The target is a cytokinin riboside 5'-monophosphate phosphoribohydrolase from Naumannella: MSNAAGQVRRAGSITVFAGAAAGIDDRWAKTAYELGRLIAQGPGTLVFGAGGTGLMGAVSDGALDHGGHVVGVIPESMIEKEWARPDLTELIVTDGMHERKKIMASRADGFICLPGGAGTLEELVEIWSWVNLGFLDSRIVLLDDNGFWQPLLELVQHFERSEFLGEQTRRQLLVAEDPAEALVMALG

The starting design is a 63-residue minibinder: MTLRELLEYLVKDFRRTEKIKVFRDTNTISIAFSKDGKLTSVTVTNATPEKRKEVDEIVEEVR

Modelled complex:
């Protein structure tokens, strides 16, 4: 029922988007690892793209090291290219990218976006579009570790001021500064 | 590592000591691996008859 402090732990699943590289700032990998640990010890399940490198590797390491249920979702054609790790709790092999994204979304109680590049951004923007169109009713959190996502937030403000999106759409992107805050926001 | 190589690795790693079970649904095939009470799985979605046969051969080959 409750932990020692009387709090109820939530069983749940967080889908994480993250770069396949670690990036130039050493703290990003540390933040990713800590997020993985918190997911494992809190909601319990991490869903991600199955890759073993960079921030993807760091977040999945954090979850696996701390007893989490770690689900990787990857098209067969990408297993070799993205260095899919063979030690996951569950590996779901799809026949394409559309099915991969559908499964990652359908498994999610919430989304957290770590630093990354164009692929990470593509994943984020697609989920954001799905929430905006009403296809998903999930929380999307940017983990703005050391300001990584500020350029995107500035671009979104520009879209809003230029009247290409409204305040409601902008507010769908929640912003956290640390992994514990991000997880609380994602689970809402 | 290809899907075939990954499956061969897992089947070989688990064959000696634990159970491997194959589950088939309309469009999916799942391979569950059990070792010391821990369960892991690989699921192939939208599996064609050819893919199902490939998986069966991999599991049987390491037997």
């Amino acid at each position: 029922m409750s932990n020692a402090a009387g709090q109820v732990r939530r069983a749940g699943s967080i889908t994480v988007f993250a770069g396949a590289a670690a990036g130039i700032d050493d703290r990003w990998a540390k933040t990713a690892y800590e997020l993985g640990r918190l997911i494992a010890q809190g909601p319990g399940t991490l869903v991600f793209g199955a890759g073993g490198t960079g921030l993807m590797g760091a977040v999945s390491d954090g979850a696996l090291d701390h007893g989490g249920h770690v689900v990787g979702v990857i098209p067969e054609s990408m297993i070799e290219k993205e260095w899919a790790r063979p030690d996951l709790t569950e590996l779901i092999v799809t026949d394409g990218m559309h099915e991969r994204k559908k499964i990652m979304a359908s498994r999610a109680d919430g989304f957290i976006c770590l630093p990354g590049g164009a692929g990470t951004l593509e994943e984020l923007v697609e989920i954001w579009s799905w929430v905006n169109l009403g296809f998903l009713d999930s929380r999307i959190v940017l983990l703005d570790d050391n300001g990584f996502w500020q350029p995107l937030l500035e671009l979104v403000q520009h879209f809003e001021r230029s009247e290409f999106l409204g305040e409601q759409t902008r507010r769908q992107l929640l912003v956290a500064e640390d992994p514990a805050e991000a997880l609380v926001m994602a689970l809402g | 590592m290809t899907l075939r190589e990954l499956l061969e690795y897992l089947v070989k790693d688990f064959r000696r000591t634990e159970k491997i079970k194959v589950f088939r649904d309309t469009n999916t095939i799942s391979i569950a691996f059990s070792k010391d009470g821990k369960l892991t799985s690989v699921t192939v979605t939208n599996a064609t008859p050819e893919k199902r046969k490939e998986v069966d051969e991999i599991v049987e080959e390491v037997r």

The site centers on a target strand, Glu90 to Thr94, which pairs with the binder's third strand through backbone hydrogen bonds. On one side, the binder's first helix rests against the target's Glu76, Ile79 and Pro86; at the strand's end, the binder meets Asp95 and Glu99. All structures and outcomes here are computed, not measured in a laboratory.

Each trial adds mutations to the incumbent, the best design so far. Residues numbered up to 63 are the binder's, and higher numbers are the target's.

## Trial 1: T40Q + S41T + P49E

On the pairing strand, Thr40 packs against the target's Thr89, and Ser41 makes backbone hydrogen bonds with Thr89 and Leu91. Pro49, in the second helix, has no stable contact.

The predicted effect is positive, and the variant becomes the incumbent. Gln40 hydrogen-bonds to the backbone of Pro86 and Leu88, Thr41 preserves the pairing, and Glu49 stays clear. Glutamine's reach and threonine's preference for strands may both help.

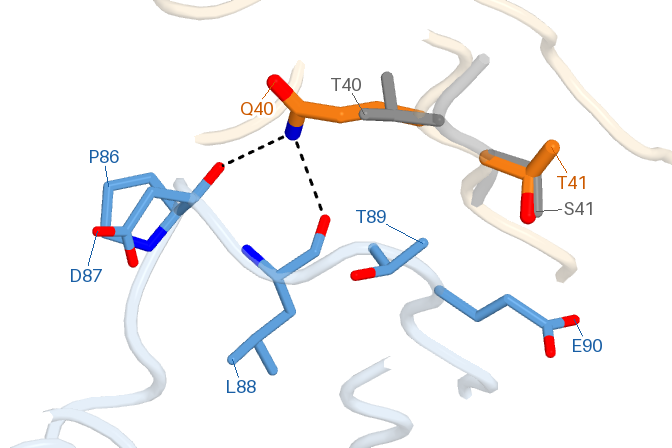
S41T and T40Q beside target residues Pro86 to Glu90, with old side chains gray, new ones orange and the target's residues blue. Here and below, any dashes link polar atoms that lie close in one sampled model; the discussion ignores those that don't recur across predictions.

## Trial 2: M1F + L39M + K51F

Met1 bonds to the target's Glu80 backbone, Leu39 grazes Thr89, and Lys51 forms a salt bridge with Glu76.

The predicted effect is neutral, so the incumbent stays. Phe1 and Met39 behave like their predecessors. Phe51 loses the salt bridge, while Val44 gains packing on Val93. The bridge appears dispensable, unless its loss is being offset.

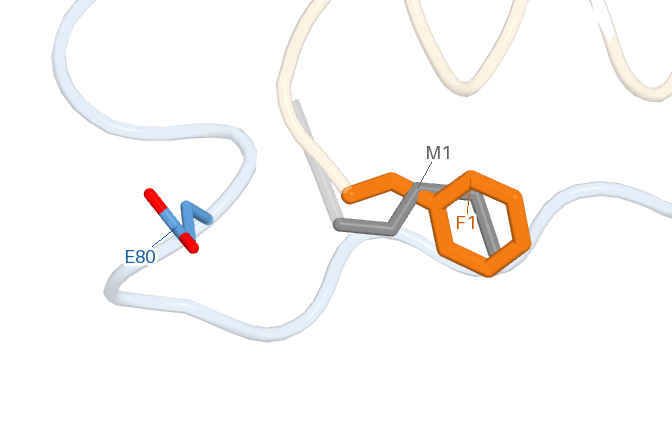
M1F beside the target's Glu80.

## Trial 3: L6I + T45I

Leu6, in the first helix, packs on the target's Pro86 and Leu91. Thr45 pairs with Val93 and also hydrogen-bonds to that residue's backbone and to Glu99.

Both mutations are carried forward, because the predicted effect is positive. Ile6 keeps the same partners. Ile45 retains the pairing and packs on Thr94 and Glu99. Met1 gains Pro86, although Leu3 loses Val93, and the Gln40–Pro86 and Asn46–Asp95 hydrogen bonds disappear. A β-branched, nonpolar residue at 45 plausibly covers the strand's end well, but Ile6 may share the credit.

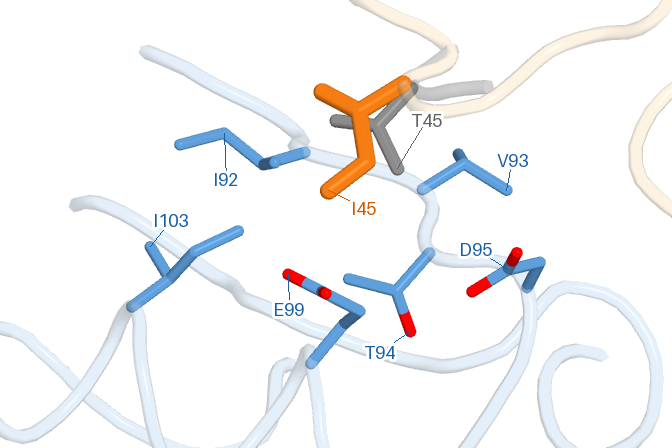
T45I with target residues Ile92 to Asp95, Glu99 and Ile103.

## Trial 4: L3M + V42E + N46F

Leu3 rests on the target's Glu76 and Ile79, Val42 on Leu91, and Asn46 on Asp95.

The predicted effect is strongly negative. No reliable binding pose emerges, so new contacts cannot be read. One suspect is Glu42, which would put a charge against nonpolar Leu91.

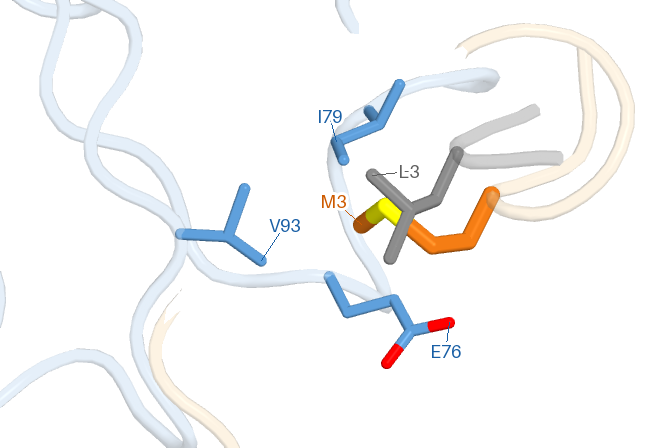
L3M overlaid on the earlier design's pose, near the target's Glu76, Ile79 and Val93.

## Trial 5: E8A + T41S + V44I

Glu8, in the first helix, has no lasting contact. Thr41 pairs with the target's Thr89 and Leu91, and Val44 brushes Val93.

Here the predicted effect is negative. Ala8 remains uninvolved, Ser41 keeps the pairing, and Ile44 packs on Val93. Met1 moves from Glu80 and Pro86 to Glu76 and Ile79, and Leu3 leaves Glu76. This rearrangement, or serine's weaker strand preference, could outweigh the added packing.

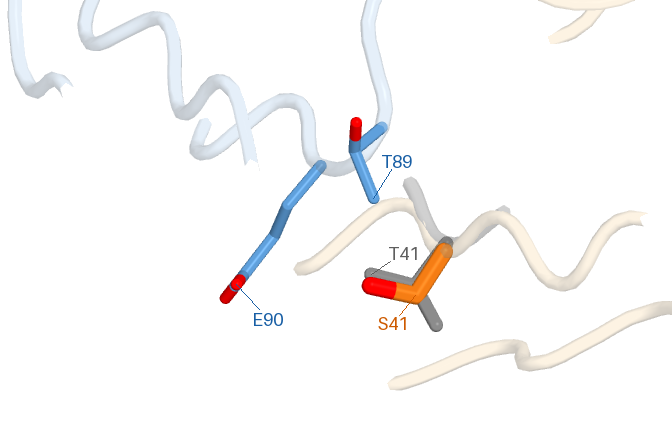
T41S beside the target's Thr89 and Glu90.

## Trial 6: K12R + T41S + V44I

The same two strand mutations now accompany one at Lys12, a helix residue without a target partner.

Again the predicted effect is negative. Arg12 finds no partner, and Ile44 only skims Val93. Despite gains elsewhere, including the Asn46–Asp95 hydrogen bond, Met1 loses Glu80 and Ile45 trades Thr94 for Ile92. The repetition implicates T41S, V44I or both.

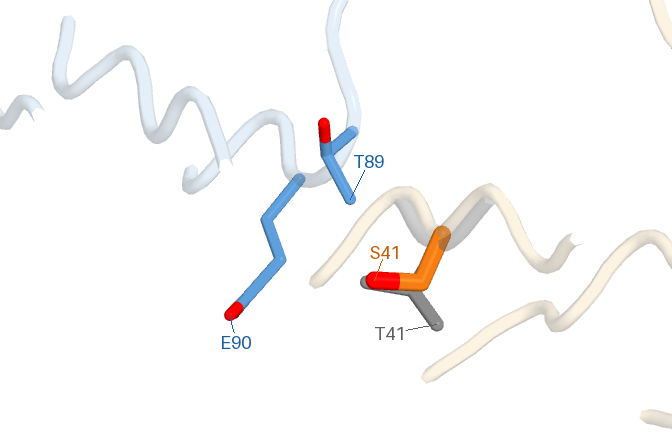
T41S and the neighboring target residues Thr89 and Glu90.

## Trial 7: T43V + V44H + K51R

Thr43 pairs with the target's Leu91 and Val93, Val44 lightly touches Val93, and Lys51 bridges to Glu76.

The combination has a negative predicted effect. Arg51 keeps the salt bridge, but His44 takes over the pairing from position 43, also bonding to Glu90 and packing on it and Ile92. Val43 merely packs on Leu91, while Gln40 and Thr41 lose their previous hydrogen bonds. The strand seems to have slipped by one residue into a poorer register.

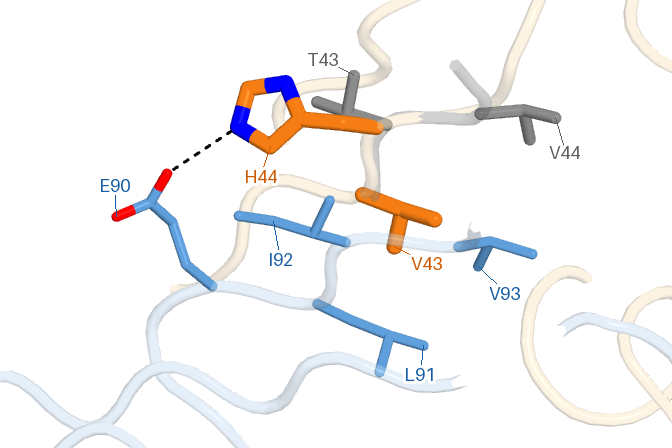
V44H and T43V along target residues Glu90 to Val93.

## Trial 8: M1H + Q40Y + I45Y

Met1 touches the target's Glu80 and Pro86, and Gln40 bonds to the Leu88 backbone. Ile45 pairs with Val93 and covers Thr94 and Glu99.

The predicted effect is large and negative. His1 preserves its contacts, but Tyr40 exchanges the hydrogen bond for packing on Leu88 and Thr89. Tyr45, still paired, turns to Ile92 and Ile103. Aromatic rings may be too bulky at one or both ends of the strand.

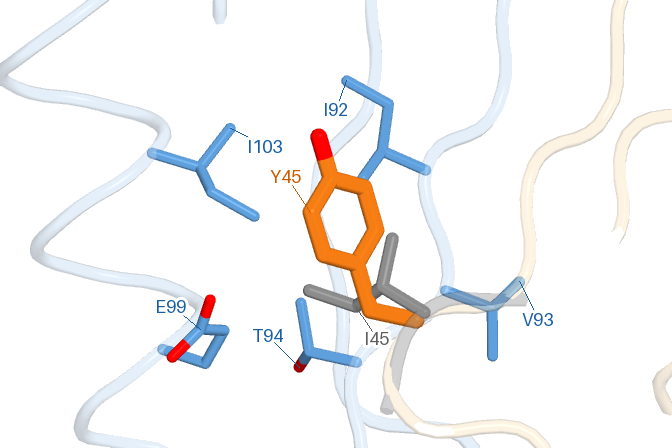
I45Y with the target's Ile92, Val93, Thr94, Glu99 and Ile103.

## Trial 9: T2S + L39I + N46V

Thr2 lies at the fringe of the target's Ile79 and Glu80, Leu39 grazes Thr89, and Asn46 packs on Asp95.

With an essentially neutral predicted effect, the incumbent is retained. Ser2 packs on Glu80, Ile39 remains marginal, and Val46 lets go of Asp95. Elsewhere, Val44 gains Val93, Leu3 loses Ile79, and Glu54 approaches the like-charged Glu76. These changes may be minor or may cancel.

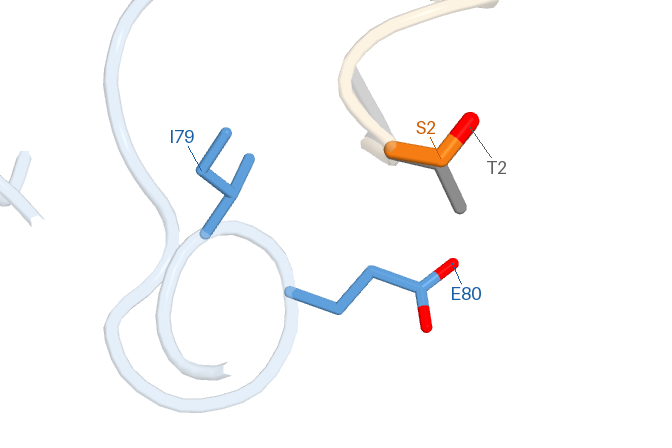
T2S beside the target's Ile79 and Glu80.

## Trial 10: V44T + I45L + N46F

Val44 skims the target's Val93, Ile45 pairs with it while covering Thr94 and Glu99, and Asn46 meets Asp95.

A strongly negative predicted effect follows. Thr44 remains marginal, and Phe46 packs on Asp95 and Glu99. Leu45 stays paired but, like tyrosine, moves to Ile92 and Ile103. The first helix's contacts also shift, with Met1 losing Glu80 and Pro86. Position 45 may need β-branching, although Phe46, also present in trial 4, is another suspect.

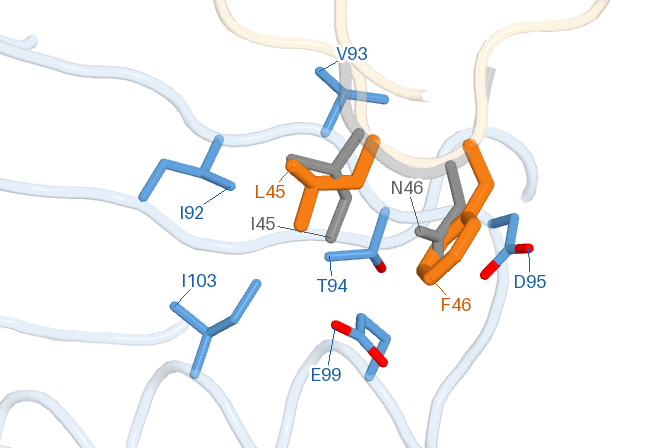
I45L and N46F with target residues Ile92 to Asp95, Glu99 and Ile103.

## Trial 11: S34A + L39H + V62N

Ser34, in the second strand, and Val62, in the second helix, make no steady contact. Leu39 just reaches the target's Thr89.

The predicted effect is positive, making this the new incumbent. None of the new side chains adds a contact, but Gln40 recovers its hydrogen bond to the Pro86 backbone. The benefit may be indirect, through the positioning of the strand.

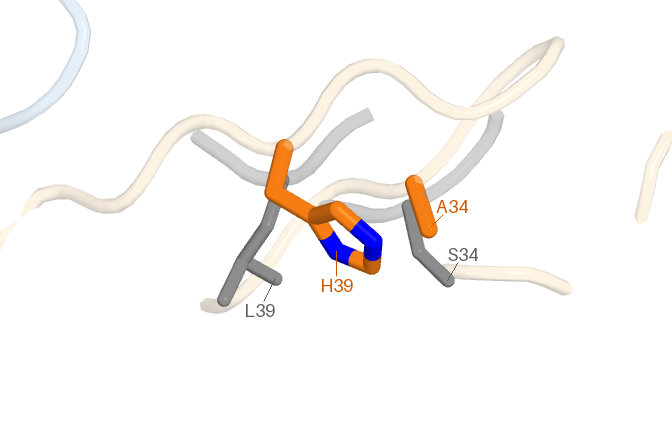
L39H and S34A, with no target residue close enough to draw.

## Trial 12: D13E + I20V + E60R

Asp13 and Glu60 sit in the helices and Ile20 in the first strand, all without stable target contacts.

These conservative and charge-reversing mutations together give a negative predicted effect. Their side chains stay off the target, and Asn46 regains its bond to Asp95. The contacts do not explain the decline.

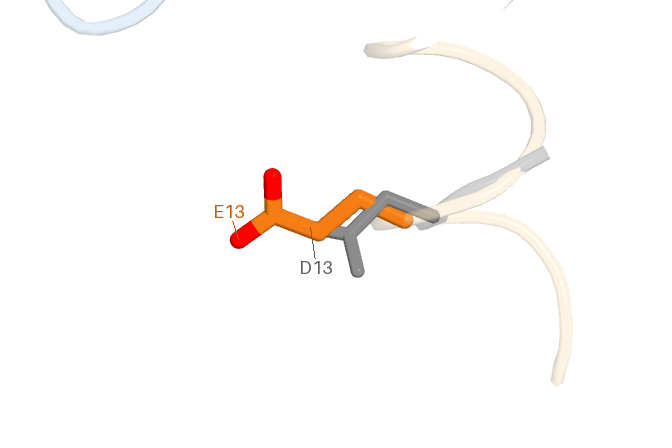
D13E, with no target residue near enough to show.

## Trial 13: L3G + I6Q + Y9N

All three positions lie along the first helix. In the incumbent, Leu3 packs on the target's Glu76, Ile79 and Val93, Ile6 on Pro86 and Leu91, and Tyr9 on Pro86.

The predicted effect is severely negative, leaving no trustworthy pose. Glycine and two polar amides probably strip the helix of its hydrophobic face, and may also destabilize it.

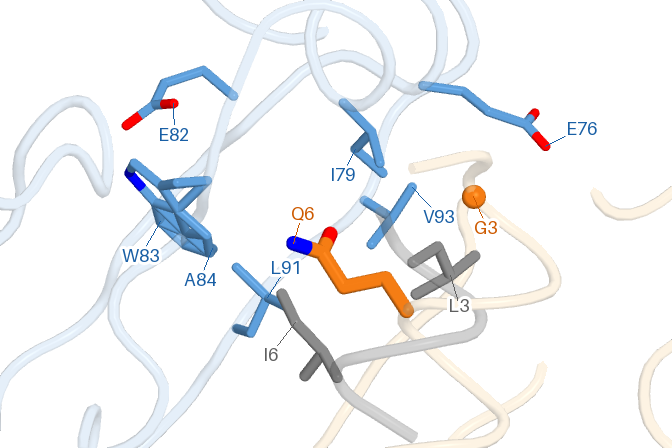
I6Q and L3G near target residues including Glu76, Ile79, Leu91 and Val93.

## Trial 14: T17G + F23I

Neither Thr17, in a loop, nor Phe23, in the first strand, steadily touches the target.

The predicted effect is negative. Both positions remain out of contact, while Ile45 loses Thr94 and Asn46 bonds to Asp95. A disturbance of the binder's own fold is possible, but the contacts cannot establish it.

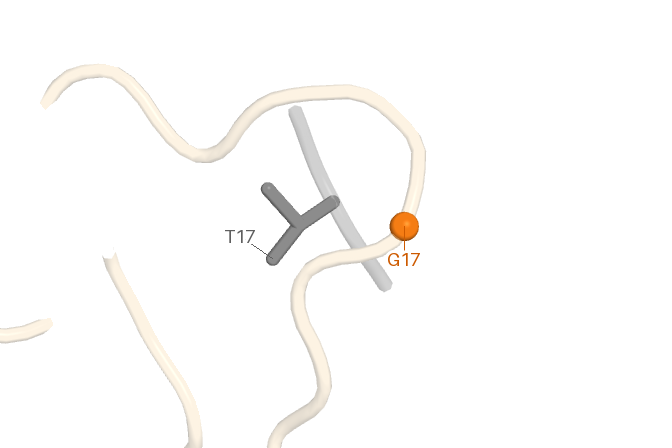
T17G, with no target residue within drawing range.

## Trial 15: M1K + L3Y + L10I

Met1 bonds to the target's Glu80 and packs on Pro86. Leu3 covers Glu76, Ile79 and Val93, and Leu10 brushes Pro86.

For this set, the predicted effect is strongly negative. Lys1 keeps the backbone bond but loses Pro86, Tyr3 loses Val93, and Ile10 stays marginal. Ile6 gains Ile79, Asn46 bonds to Asp95, and Glu5 moves away from the like-charged Glu80, yet these do not compensate. A charge and a bulky ring may fit this largely nonpolar patch poorly.

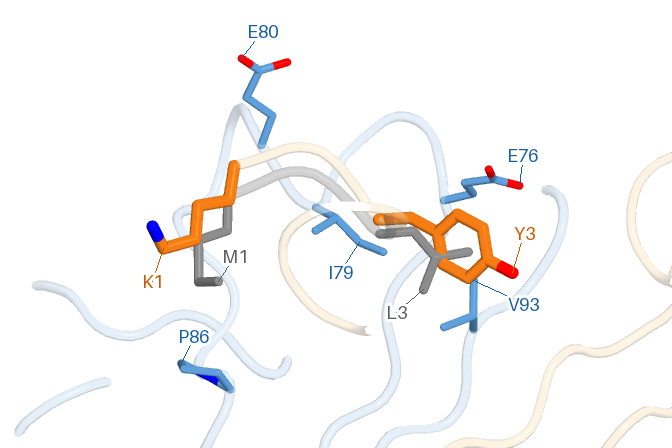
L3Y and M1K with the target's Glu76, Ile79, Glu80, Pro86 and Val93.

## Trial 16: E18G + R63L

Glu18, in a loop, and Arg63, at the C terminus, have no steady target partners.

The predicted effect is positive, and both mutations are kept. Neither makes a new contact, so the interface offers no explanation. Glycine might ease a turn within the binder.

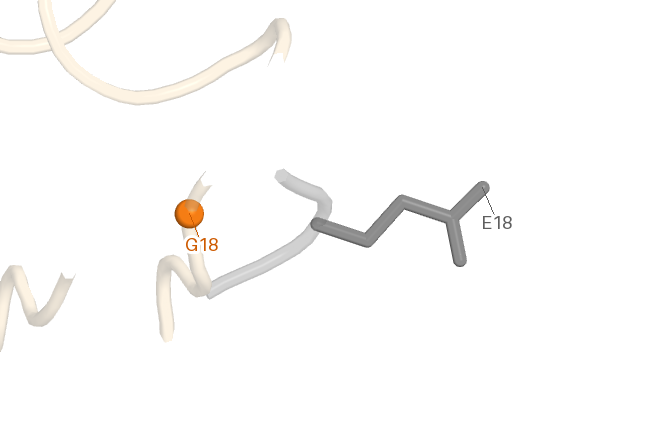
E18G, with the old binder overlaid on the new pose and no target residue close enough to draw.

## The final design

The best design overall combines trials 1, 3, 11 and 16: MTLREILEYLVKDFRRTGKIKVFRDTNTISIAFAKDGKHQTVTVINATEEKRKEVDEIVEENL

It is predicted to be far better than the start, and its interface is modelled with confidence.

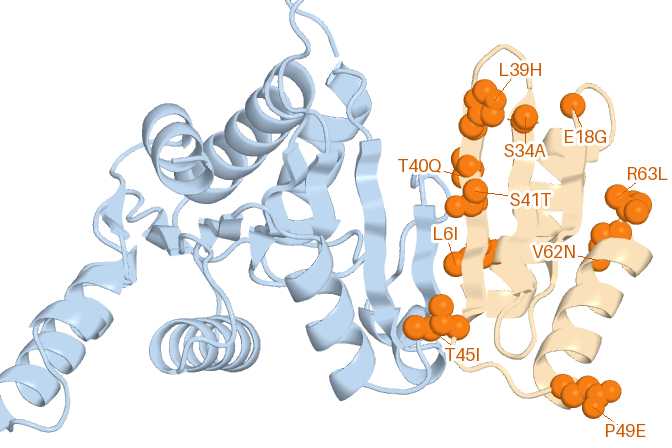
The final complex, with the target pale blue, the binder pale orange and side chains that differ from the start as orange spheres.

## What the target wants

The predictions favor a binder strand held in register, with positions 41, 43 and 45 pairing with the target's Thr89, Leu91 and Val93. Threonine suits 41 and 43, and valine at 42 covers Leu91. At one end, Gln40 supplies an amide for the target's loop backbone; at the other, β-branched Ile45 covers Thr94 and Glu99.

They also favor a hydrophobic helix face: Met1, Leu3, Ile6 and Tyr9 against the patch formed by the target's Ile79, Pro86, Leu91 and Val93. The Lys51–Glu76 salt bridge and the Asn46–Asp95 contact appear less important.

Because mutations came in groups, the cautions are inferences. The predictions argue against glycine or polar residues at 3, 6 and 9, charge at 42, aromatic rings at 3, 40, 45 or 46, leucine at 45, and substitutions that shift the strand's register. Even positions away from the target can change the predicted outcome in either direction.